# Side-chain changes in a nanobody against a RelE/ParE family toxin

The target was a type II toxin-antitoxin system RelE/ParE family toxin from Actinomycetes.

Target sequence: MSLAFEFHPEADAEFDADVFWYEDREPGLGRRFRMQVGAAVDAVVQDPEAWAVWPGWDREPVVRSKGVHSFSYRVVYFAQDDVLTIVAVANTKRRPGYWRDRVGV

Starting nanobody: QVQLQESGGGLVQPGGSLRLSCAASGFTSSKSSSSWVRQAPGEGREWVSTIIDIFESAYYADSVKGRFTIARDNVKNTLYLLMDSLKSDDTAVYYCARSNGYDPGNLYWGQGTQVTVSS

Predicted complex (target, then binder):
């Protein structure tokens, strides 16, 4: 269990935008999206090392992802220095790895 | 400037209760979690509890489940730890810890507040 949890600022902004986008298309859909992302985050927080390493990732910190139920999204994260950081709530239709510059310094 | 300040520690008898507070300032992301960590004399740090407010999720170490409650007041930007049924094994310095969204992977710590459970 990591001591702390955070969103990278760009992941924060993207997640909010997508929640609003879903809610605008259909009342309640944004809330359902947020709930499913929350369930994925719960699984990640409970066992940060249980989920698949990002394909081809070979450097520190190790980047992993967890699929979001019912939505074509993955929660992309790493754990370092007792902090679990969400670097993306990534729509799988976007360019794979668009978030790479958010990892590390 | 990011700052965390704990308060509310003290001396209490076994079975007693305390409420710890952690006032936060200078943080920019509301989606960060907040944690309590304790350190007894001569021991390593022990994680106590974490709250993730955007998902309304709270997590507890097995040693404190059912006795401690973590809560957050977003208006006051203050984290709480309500400690009930205190035991001598709970004697420690209690720290709050939080990450800042501008510095991913980095923790900010308070100065700590002493809790002593003794008859």
């Amino acid at each position: 269990m990591s001591l702390a949890f955070e969103f990278h600022p760009e992941a924060d902004a993207e997640f909010d935008a997508d929640v609003f986008w879903y809610e605008d298309r259909e009342p309640g859909l944004g809330r359902r999206f947020r709930m499913q992302v929350g369930a994925a985050v719960d699984a990640v927080v409970q066992d940060p090392e249980a989920w698949a390493v990002w394909p081809g990732w070979d450097r520190e910190p190790v980047v992993r992802s967890k699929g979001v139920h019912s939505f074509s999204y993955r929660v992309v994260y790493f754990a370092q220095d007792d902090v679990l950081t969400i670097v993306a709530v990534a729509n799988t239709k976007r360019r794979p790895g668009y978030w790479r510059d958010r990892v590390g310094v | 400037q990011v700052q965390l300040q704990e308060s509310g520690g003290g001396l209490v008898q076994p079975g007693g209760s305390l409420r710890l507070s952690c006032a936060a300032s200078g943080f920019t992301s509301s989606k960060s979690s907040s944690s309590w960590v304790r350190q007894a004399p001569g021991e390593g740090r022990e994680w106590v509890s974490t709250i993730i407010d955007i998902f309304e999720s709270a997590y507890y170490a097995d040693s404190v489940k059912g006795r401690f409650t973590i809560a957050r007041d977003n208006v006051k930007n203050t984290l709480y730890l309500l400690m009930d049924s205190l035991k001598s094994d709970d004697t420690a310095v209690y720290y709050c810890a939080r990450s800042n969204g501008y510095d991913p992977g980095n923790l900010y710590w308070g100065q700590g507040t002493q809790v002593t459970v003794s008859s």

All structures and binding effects described here were computed, not measured.

## Around the target's N-terminal strand

Round 1 combined Ser35Leu in CDR1 with Leu107Phe in CDR3 (numbered sequentially along the nanobody), and the pair ranked far lower than the starting design, which remained the reference. Binder Ser35 had hydrogen-bonded to the backbone of target Leu3, while binder Leu107 lay against target Leu3 and Val83. The variant could not be placed reliably. Losing the hydroxyl or adding bulk might have been responsible, but neither change could be blamed individually.

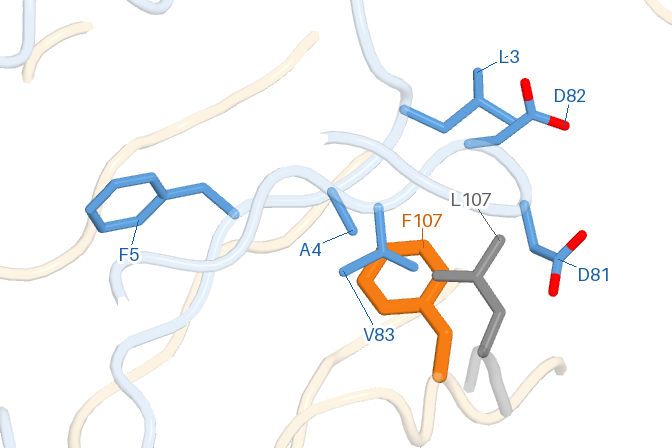
Leu107Phe overlaid on the reference pose near target Leu3 and Val83, with the old side chain gray, the new one orange and target residues blue. Throughout, dashed lines are the polar contacts of just the one model drawn; some don't hold up in repeat predictions, and the text doesn't count them.

In round 2, Thr50Phe in CDR2 was expected to reduce affinity greatly and was dropped. The threonine had only grazed target Ser2 and Leu3, and no dependable binding geometry emerged with phenylalanine. A light contact need not mean spare room, and the ring may simply have been too large.

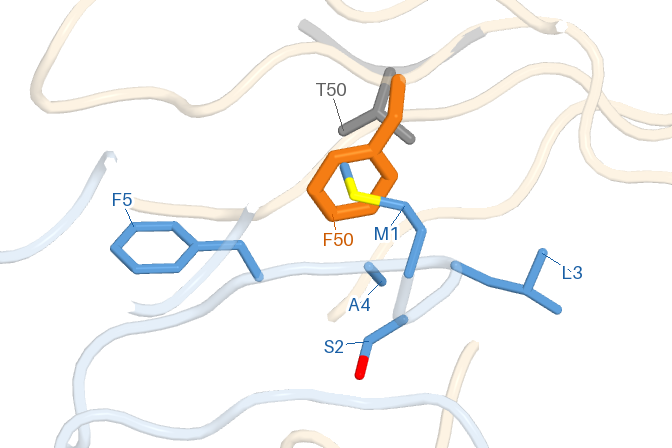
Thr50Phe overlaid on the reference pose beside target Met1, Ser2 and Leu3.

Round 3 tried Ser33Asp in CDR1, which ranked far below the reference. The serine had rested against target Phe5, with a backbone-to-backbone hydrogen bond and a further bond to that residue's main chain. With aspartate, the nanobody's position became uncertain. A larger, charged group was probably hard to accommodate so close to the strand.

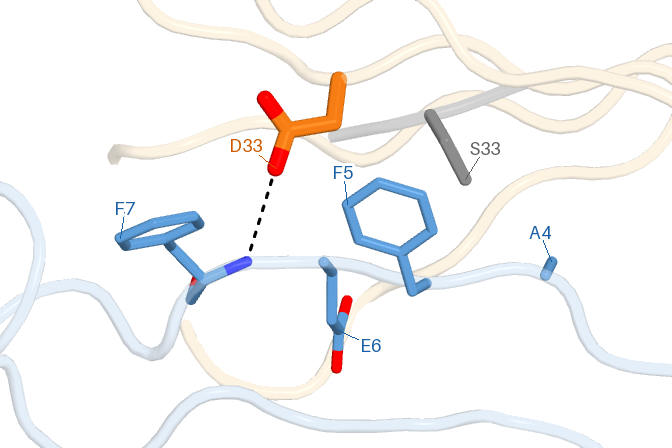
Ser33Asp with target Ala4, Phe5, Glu6 and Phe7.

## CDR3 and the target's strands

Gly101Trp, in round 4, was expected to reduce affinity sharply and was set aside. The glycine had made only glancing contact with target Glu6, Phe7 and Pro9, and the variant gave no trustworthy complex. The bulky, rigid indole may not have fitted beside these residues.

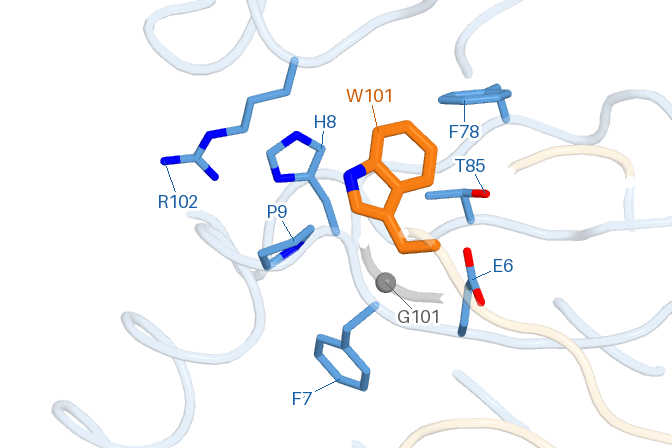
Gly101Trp with target Glu6, Phe7, His8 and Pro9.

Round 5 introduced Gly105Met, and the design ranked far lower than the reference. The glycine's backbone had hydrogen-bonded to target Glu6, whereas the methionine variant had no well-defined placement. Glycine permits backbone shapes that other residues disfavor, so a side chain here may have distorted the loop or crowded the target.

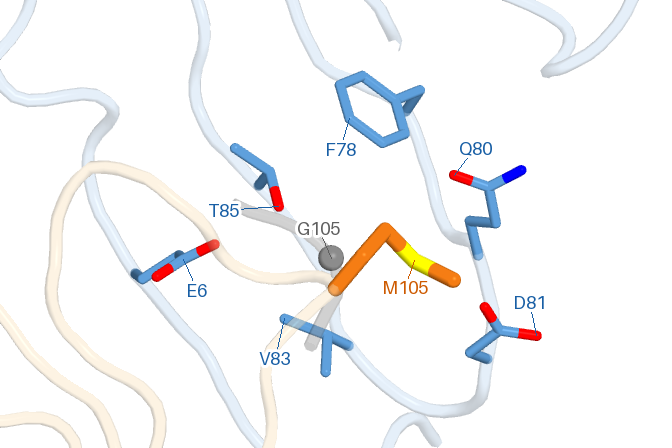
Gly105Met overlaid on the reference pose near target Glu6, Phe78 and Gln80.

With Leu107Ile in round 6, the nanobody ranked higher and became the new reference. Leucine had touched target Leu3 and Val83; isoleucine kept both and also reached target Ala4 and Asp82. The two side chains are equal in size but branch at different carbons, which suggested that shape improved the fit to this largely nonpolar patch.

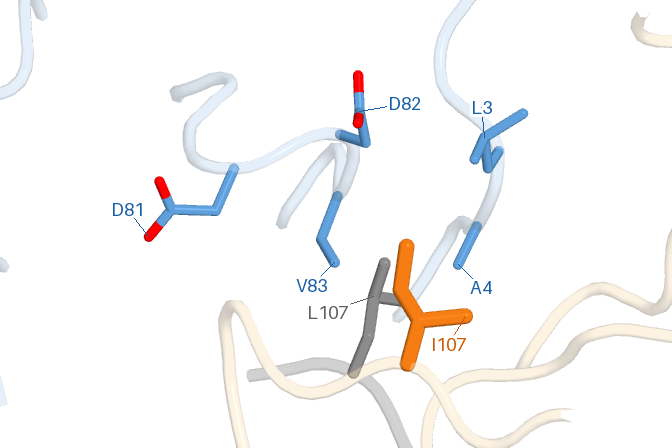
Leu107Ile among target Leu3, Ala4, Asp82 and Val83.

## CDR2 and the helical face

Round 7 made the change Tyr59Gln, which was expected to reduce affinity greatly and was not kept. Tyrosine had hydrogen-bonded to target Asp42 and lain along Asp42, Val45 and Gln46 of that helix. Glutamine merely brushed these residues and target Met1. Binder Ser57 gained a hydrogen bond to target Asp42, but this apparently could not replace the tyrosine's broad ring and hydroxyl.

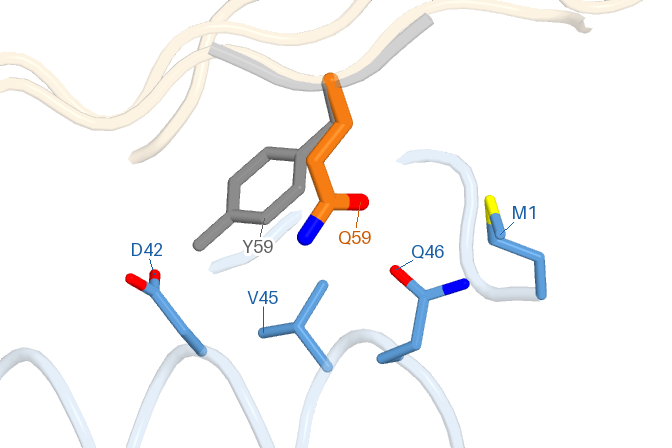
Tyr59Gln beside target Met1, Asp42, Val45 and Gln46.

Phe55Leu followed in round 8 and ranked far below the reference. The phenylalanine had nestled among target Phe7, Phe15, Arg34, Val37, Gly38 and Val41, where strand and helices meet. Leucine left the binding mode unresolved. Hydrophobicity alone seemed insufficient for this site, which probably needed the size and flat face of an aromatic ring.

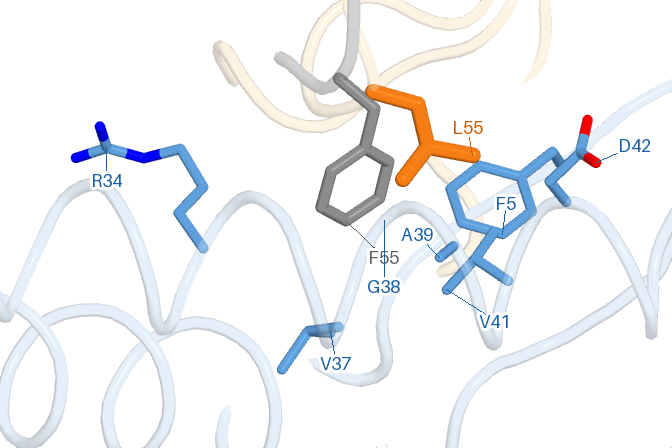
Phe55Leu overlaid on the reference pose near target Arg34, Val37, Gly38 and Val41.

## The loops around target Phe5 to Phe7

Round 9 tested Ser33Gly in CDR1, a change expected to enhance affinity greatly, and it was carried forward. Glycine kept the backbone-to-backbone hydrogen bond with target Phe5 but gave up serine's other bond and its packing there. The contacts alone did not explain the gain. Taken with the aspartate result, it suggested a tight spot where the main chains paired best with no side chain in the way.

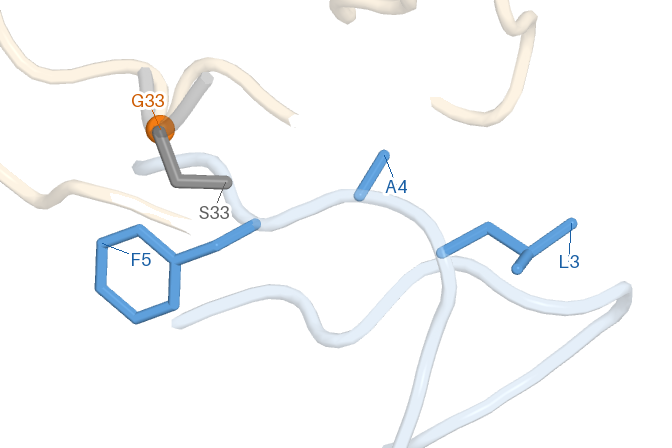
Ser33Gly alongside target Leu3, Ala4 and Phe5.

In round 10, Asn100Lys in CDR3 ranked lower, leaving the reference unchanged. Asparagine had skimmed target Glu6, and lysine found no lasting partner. The backbone hydrogen bond from binder Gly105 to target Glu6 also disappeared, so the change may have acted indirectly by shifting the loop.

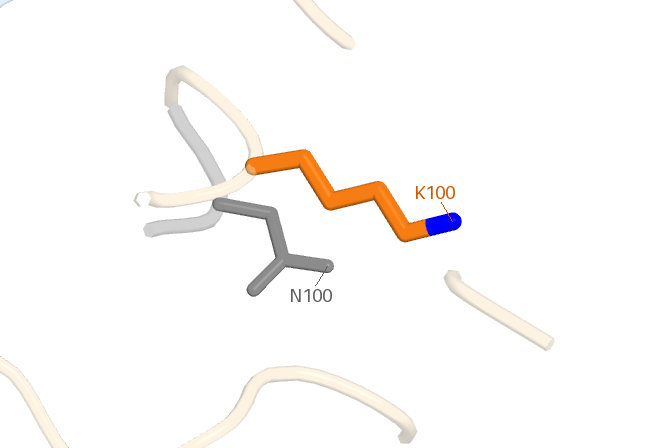
Asn100Lys, with no target residue near enough to be drawn.

Round 11 paired Ser32Asn in CDR1 with Ile54Tyr in CDR2; together they were expected to enhance affinity, and both entered the reference. Where serine had lightly touched target Phe5 and Glu6, asparagine pressed against Glu6 and hydrogen-bonded to the backbone of target Phe7. Tyrosine kept isoleucine's packing against target Arg34, lost the backbone hydrogen bond to it and reached target Phe15. Binder Phe55 also lost its contact with that arginine. The new polar bond, the new aromatic contact or both could have outweighed these losses.

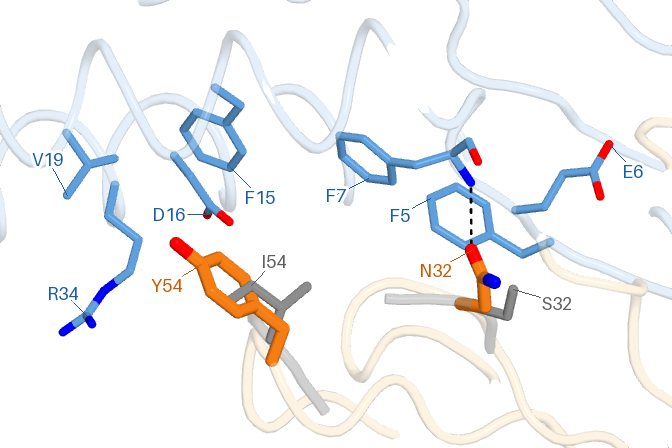
Ile54Tyr and Ser32Asn with target Glu6, Phe7, Phe15 and Arg34.

## The CDR2 and CDR3 surfaces

Phe55Asp in CDR2, the change in round 12, ranked far lower than the reference. The ring had been surrounded by target Phe7, Phe15, Val37, Gly38 and Val41, and no reliable complex was predicted with aspartate. The change probably both removed nonpolar packing and put a charge where it would be costly to bury.

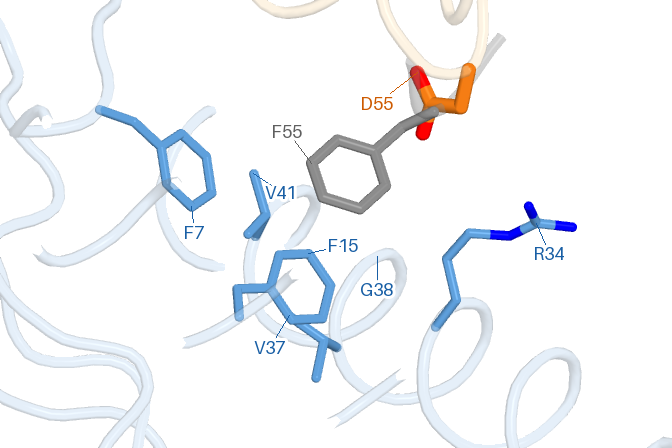
Phe55Asp overlaid on the reference pose among target Phe7, Phe15, Val37 and Val41.

Round 13 brought Tyr102Asp in CDR3, which ranked higher and was adopted. Although the tyrosine had touched target Pro9 in the starting design, it had no persistent target contact by this stage, and neither did aspartate. Direct contacts therefore offered no explanation, though an effect on loop shape or overall charge was possible.

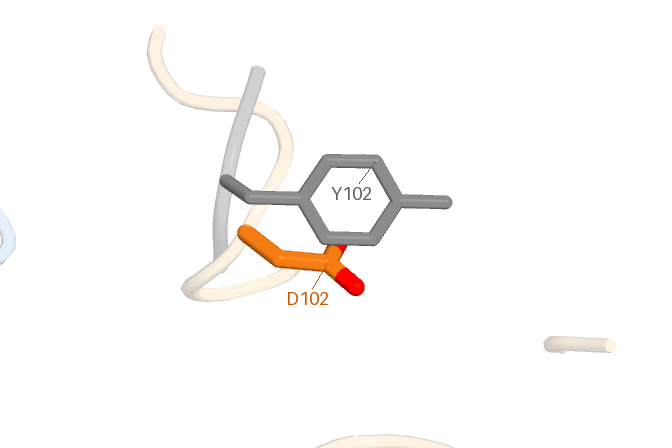
Tyr102Asp, with no target residue within drawing distance.

In round 14, Tyr59Arg in CDR2 and Gly101Gln in CDR3 were jointly expected to reduce affinity, and neither was retained. Arginine stayed against target Val45 and Gln46 but lost tyrosine's packing and hydrogen bond with target Asp42, which bonded to binder Ser57 instead. Glutamine met target Pro9 and hydrogen-bonded to target Asp12. Losing the tyrosine plausibly outweighed those additions, although the two effects were not separated.

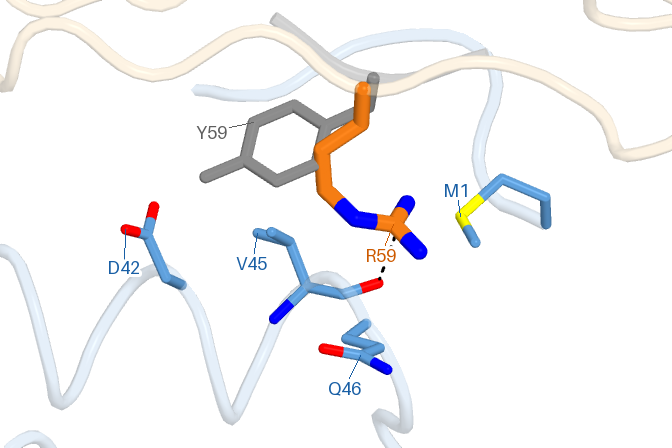
Tyr59Arg next to target Met1, Asp42, Val45 and Gln46.

Round 15 made the CDR3 change Ile107Thr, which ranked below the reference. Isoleucine had fitted against target Ala4, Asp82 and Val83, whereas threonine hardly reached Ala4 and Val83. Both residues branch at the beta carbon, so branching alone was evidently not enough; the patch appeared to need isoleucine's nonpolar bulk too.

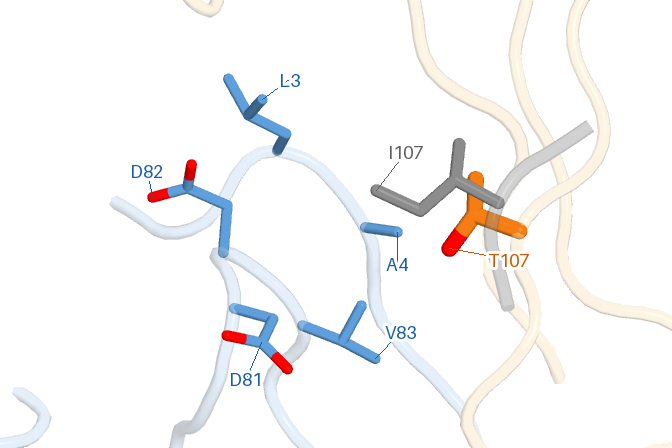
Ile107Thr near target Ala4, Asp82 and Val83.

Two CDR2 changes, Thr50Leu and Phe55Asn, made up round 16; they were expected to reduce affinity sharply and were discarded. In the reference, the threonine touched target Met1 and the phenylalanine filled the site around target Phe7, Phe15 and Val41. The variant's placement was uncertain. Loss of the ring fitted the earlier results at binder position 55, but the leucine may also have contributed.

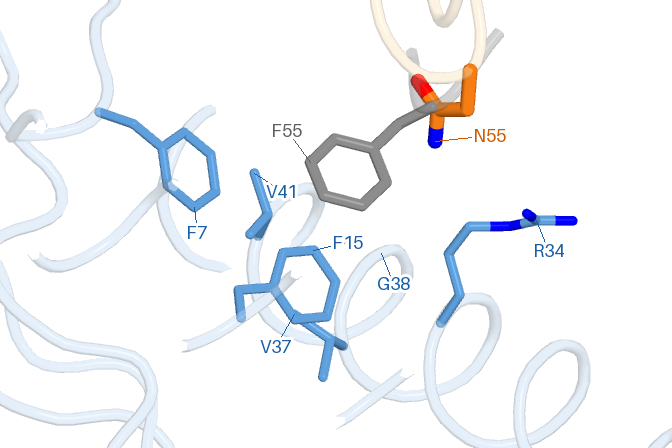
Phe55Asn overlaid on the reference pose with target Phe7, Phe15, Val37 and Val41.

Tyr59Met in CDR2 ranked lower than the reference in round 17. Methionine preserved packing against target Asp42 and Val45, but not the contact with target Gln46 or the hydrogen bond to Asp42. Elsewhere, binder Arg45 met target Leu3, binder Phe55 regained target Arg34 and binder Ser57 bonded to target Asp42, while binder Ser29 lost its bond to target Asp12. A flexible nonpolar chain seemed to do only part of tyrosine's job.

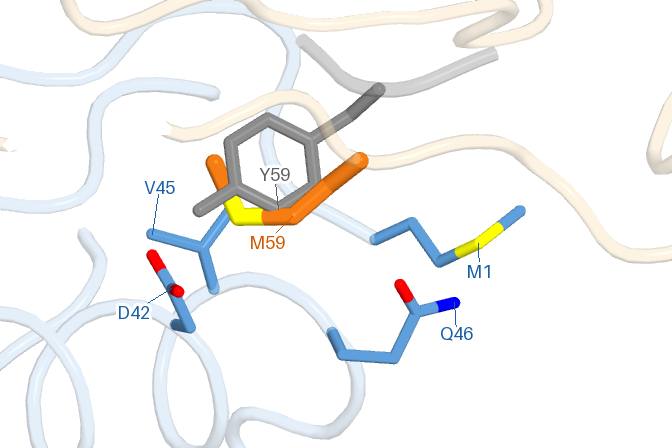
Tyr59Met with target Met1, Asp42, Val45 and Gln46.

Round 18 tested Gly101Lys in CDR3, which ranked about level with the reference and was not adopted. Lysine turned a faint contact with target Pro9 into firmer packing without an evident benefit. This position could thus accept a long, flexible side chain, in contrast to the tryptophan tried on an earlier reference.

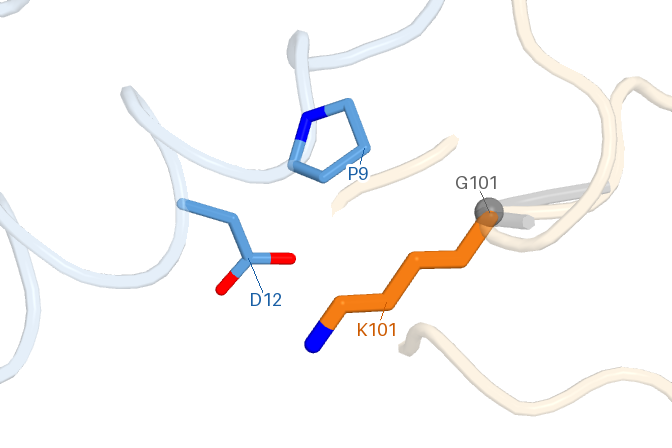
Gly101Lys beside target Pro9 and Asp12.

## The whole interface

The best design was the reference established in round 13, carrying Ser32Asn, Ser33Gly, Ile54Tyr, Tyr102Asp and Leu107Ile. It ranked far higher than the starting nanobody, and its interface was predicted with confidence.

Final nanobody: QVQLQESGGGLVQPGGSLRLSCAASGFTSSKNGSSWVRQAPGEGREWVSTIIDYFESAYYADSVKGRFTIARDNVKNTLYLLMDSLKSDDTAVYYCARSNGDDPGNIYWGQGTQVTVSS

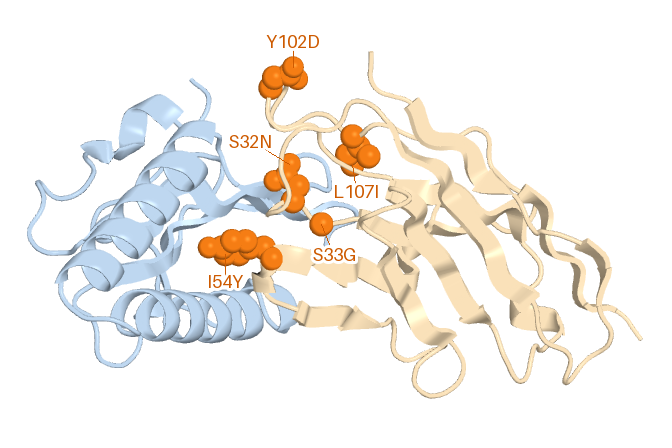
The final complex, with the target pale blue, the binder pale orange and side chains that differ from the start shown as orange spheres.

Along the target's N-terminal strand, the predictions favored close main-chain pairing. Glycine did best at binder position 33, opposite target Phe5. Around it, binder Ser35 and Asn32 bonded to the backbone of target Leu3 and Phe7, and binder Ser99 and Gly105 bonded to target Glu6. Binder Lys31 formed salt bridges with target Asp12 and Asp16, and the binder's framework residues Val37, Trp47 and Trp109 gathered around target Leu3, although these four positions were never varied.

On the helical face, the predictions favored aromatic binder residues: Phe55 in the hydrophobic site around target Phe7, Phe15 and Val41, and Tyr59 with its ring along the helix and its hydroxyl at target Asp42. Binder Tyr54 was favored in combination with Asn32. In CDR3, isoleucine suited position 107, facing target Ala4 and Val83, and aspartate outranked tyrosine at 102 for no clear structural reason.

The changes to avoid in the binder, according to these predictions, were replacing Phe55 or Tyr59, placing aspartate at 33, adding large rings at 50 or 101, and introducing lysine at 100, methionine at 105 or threonine at 107.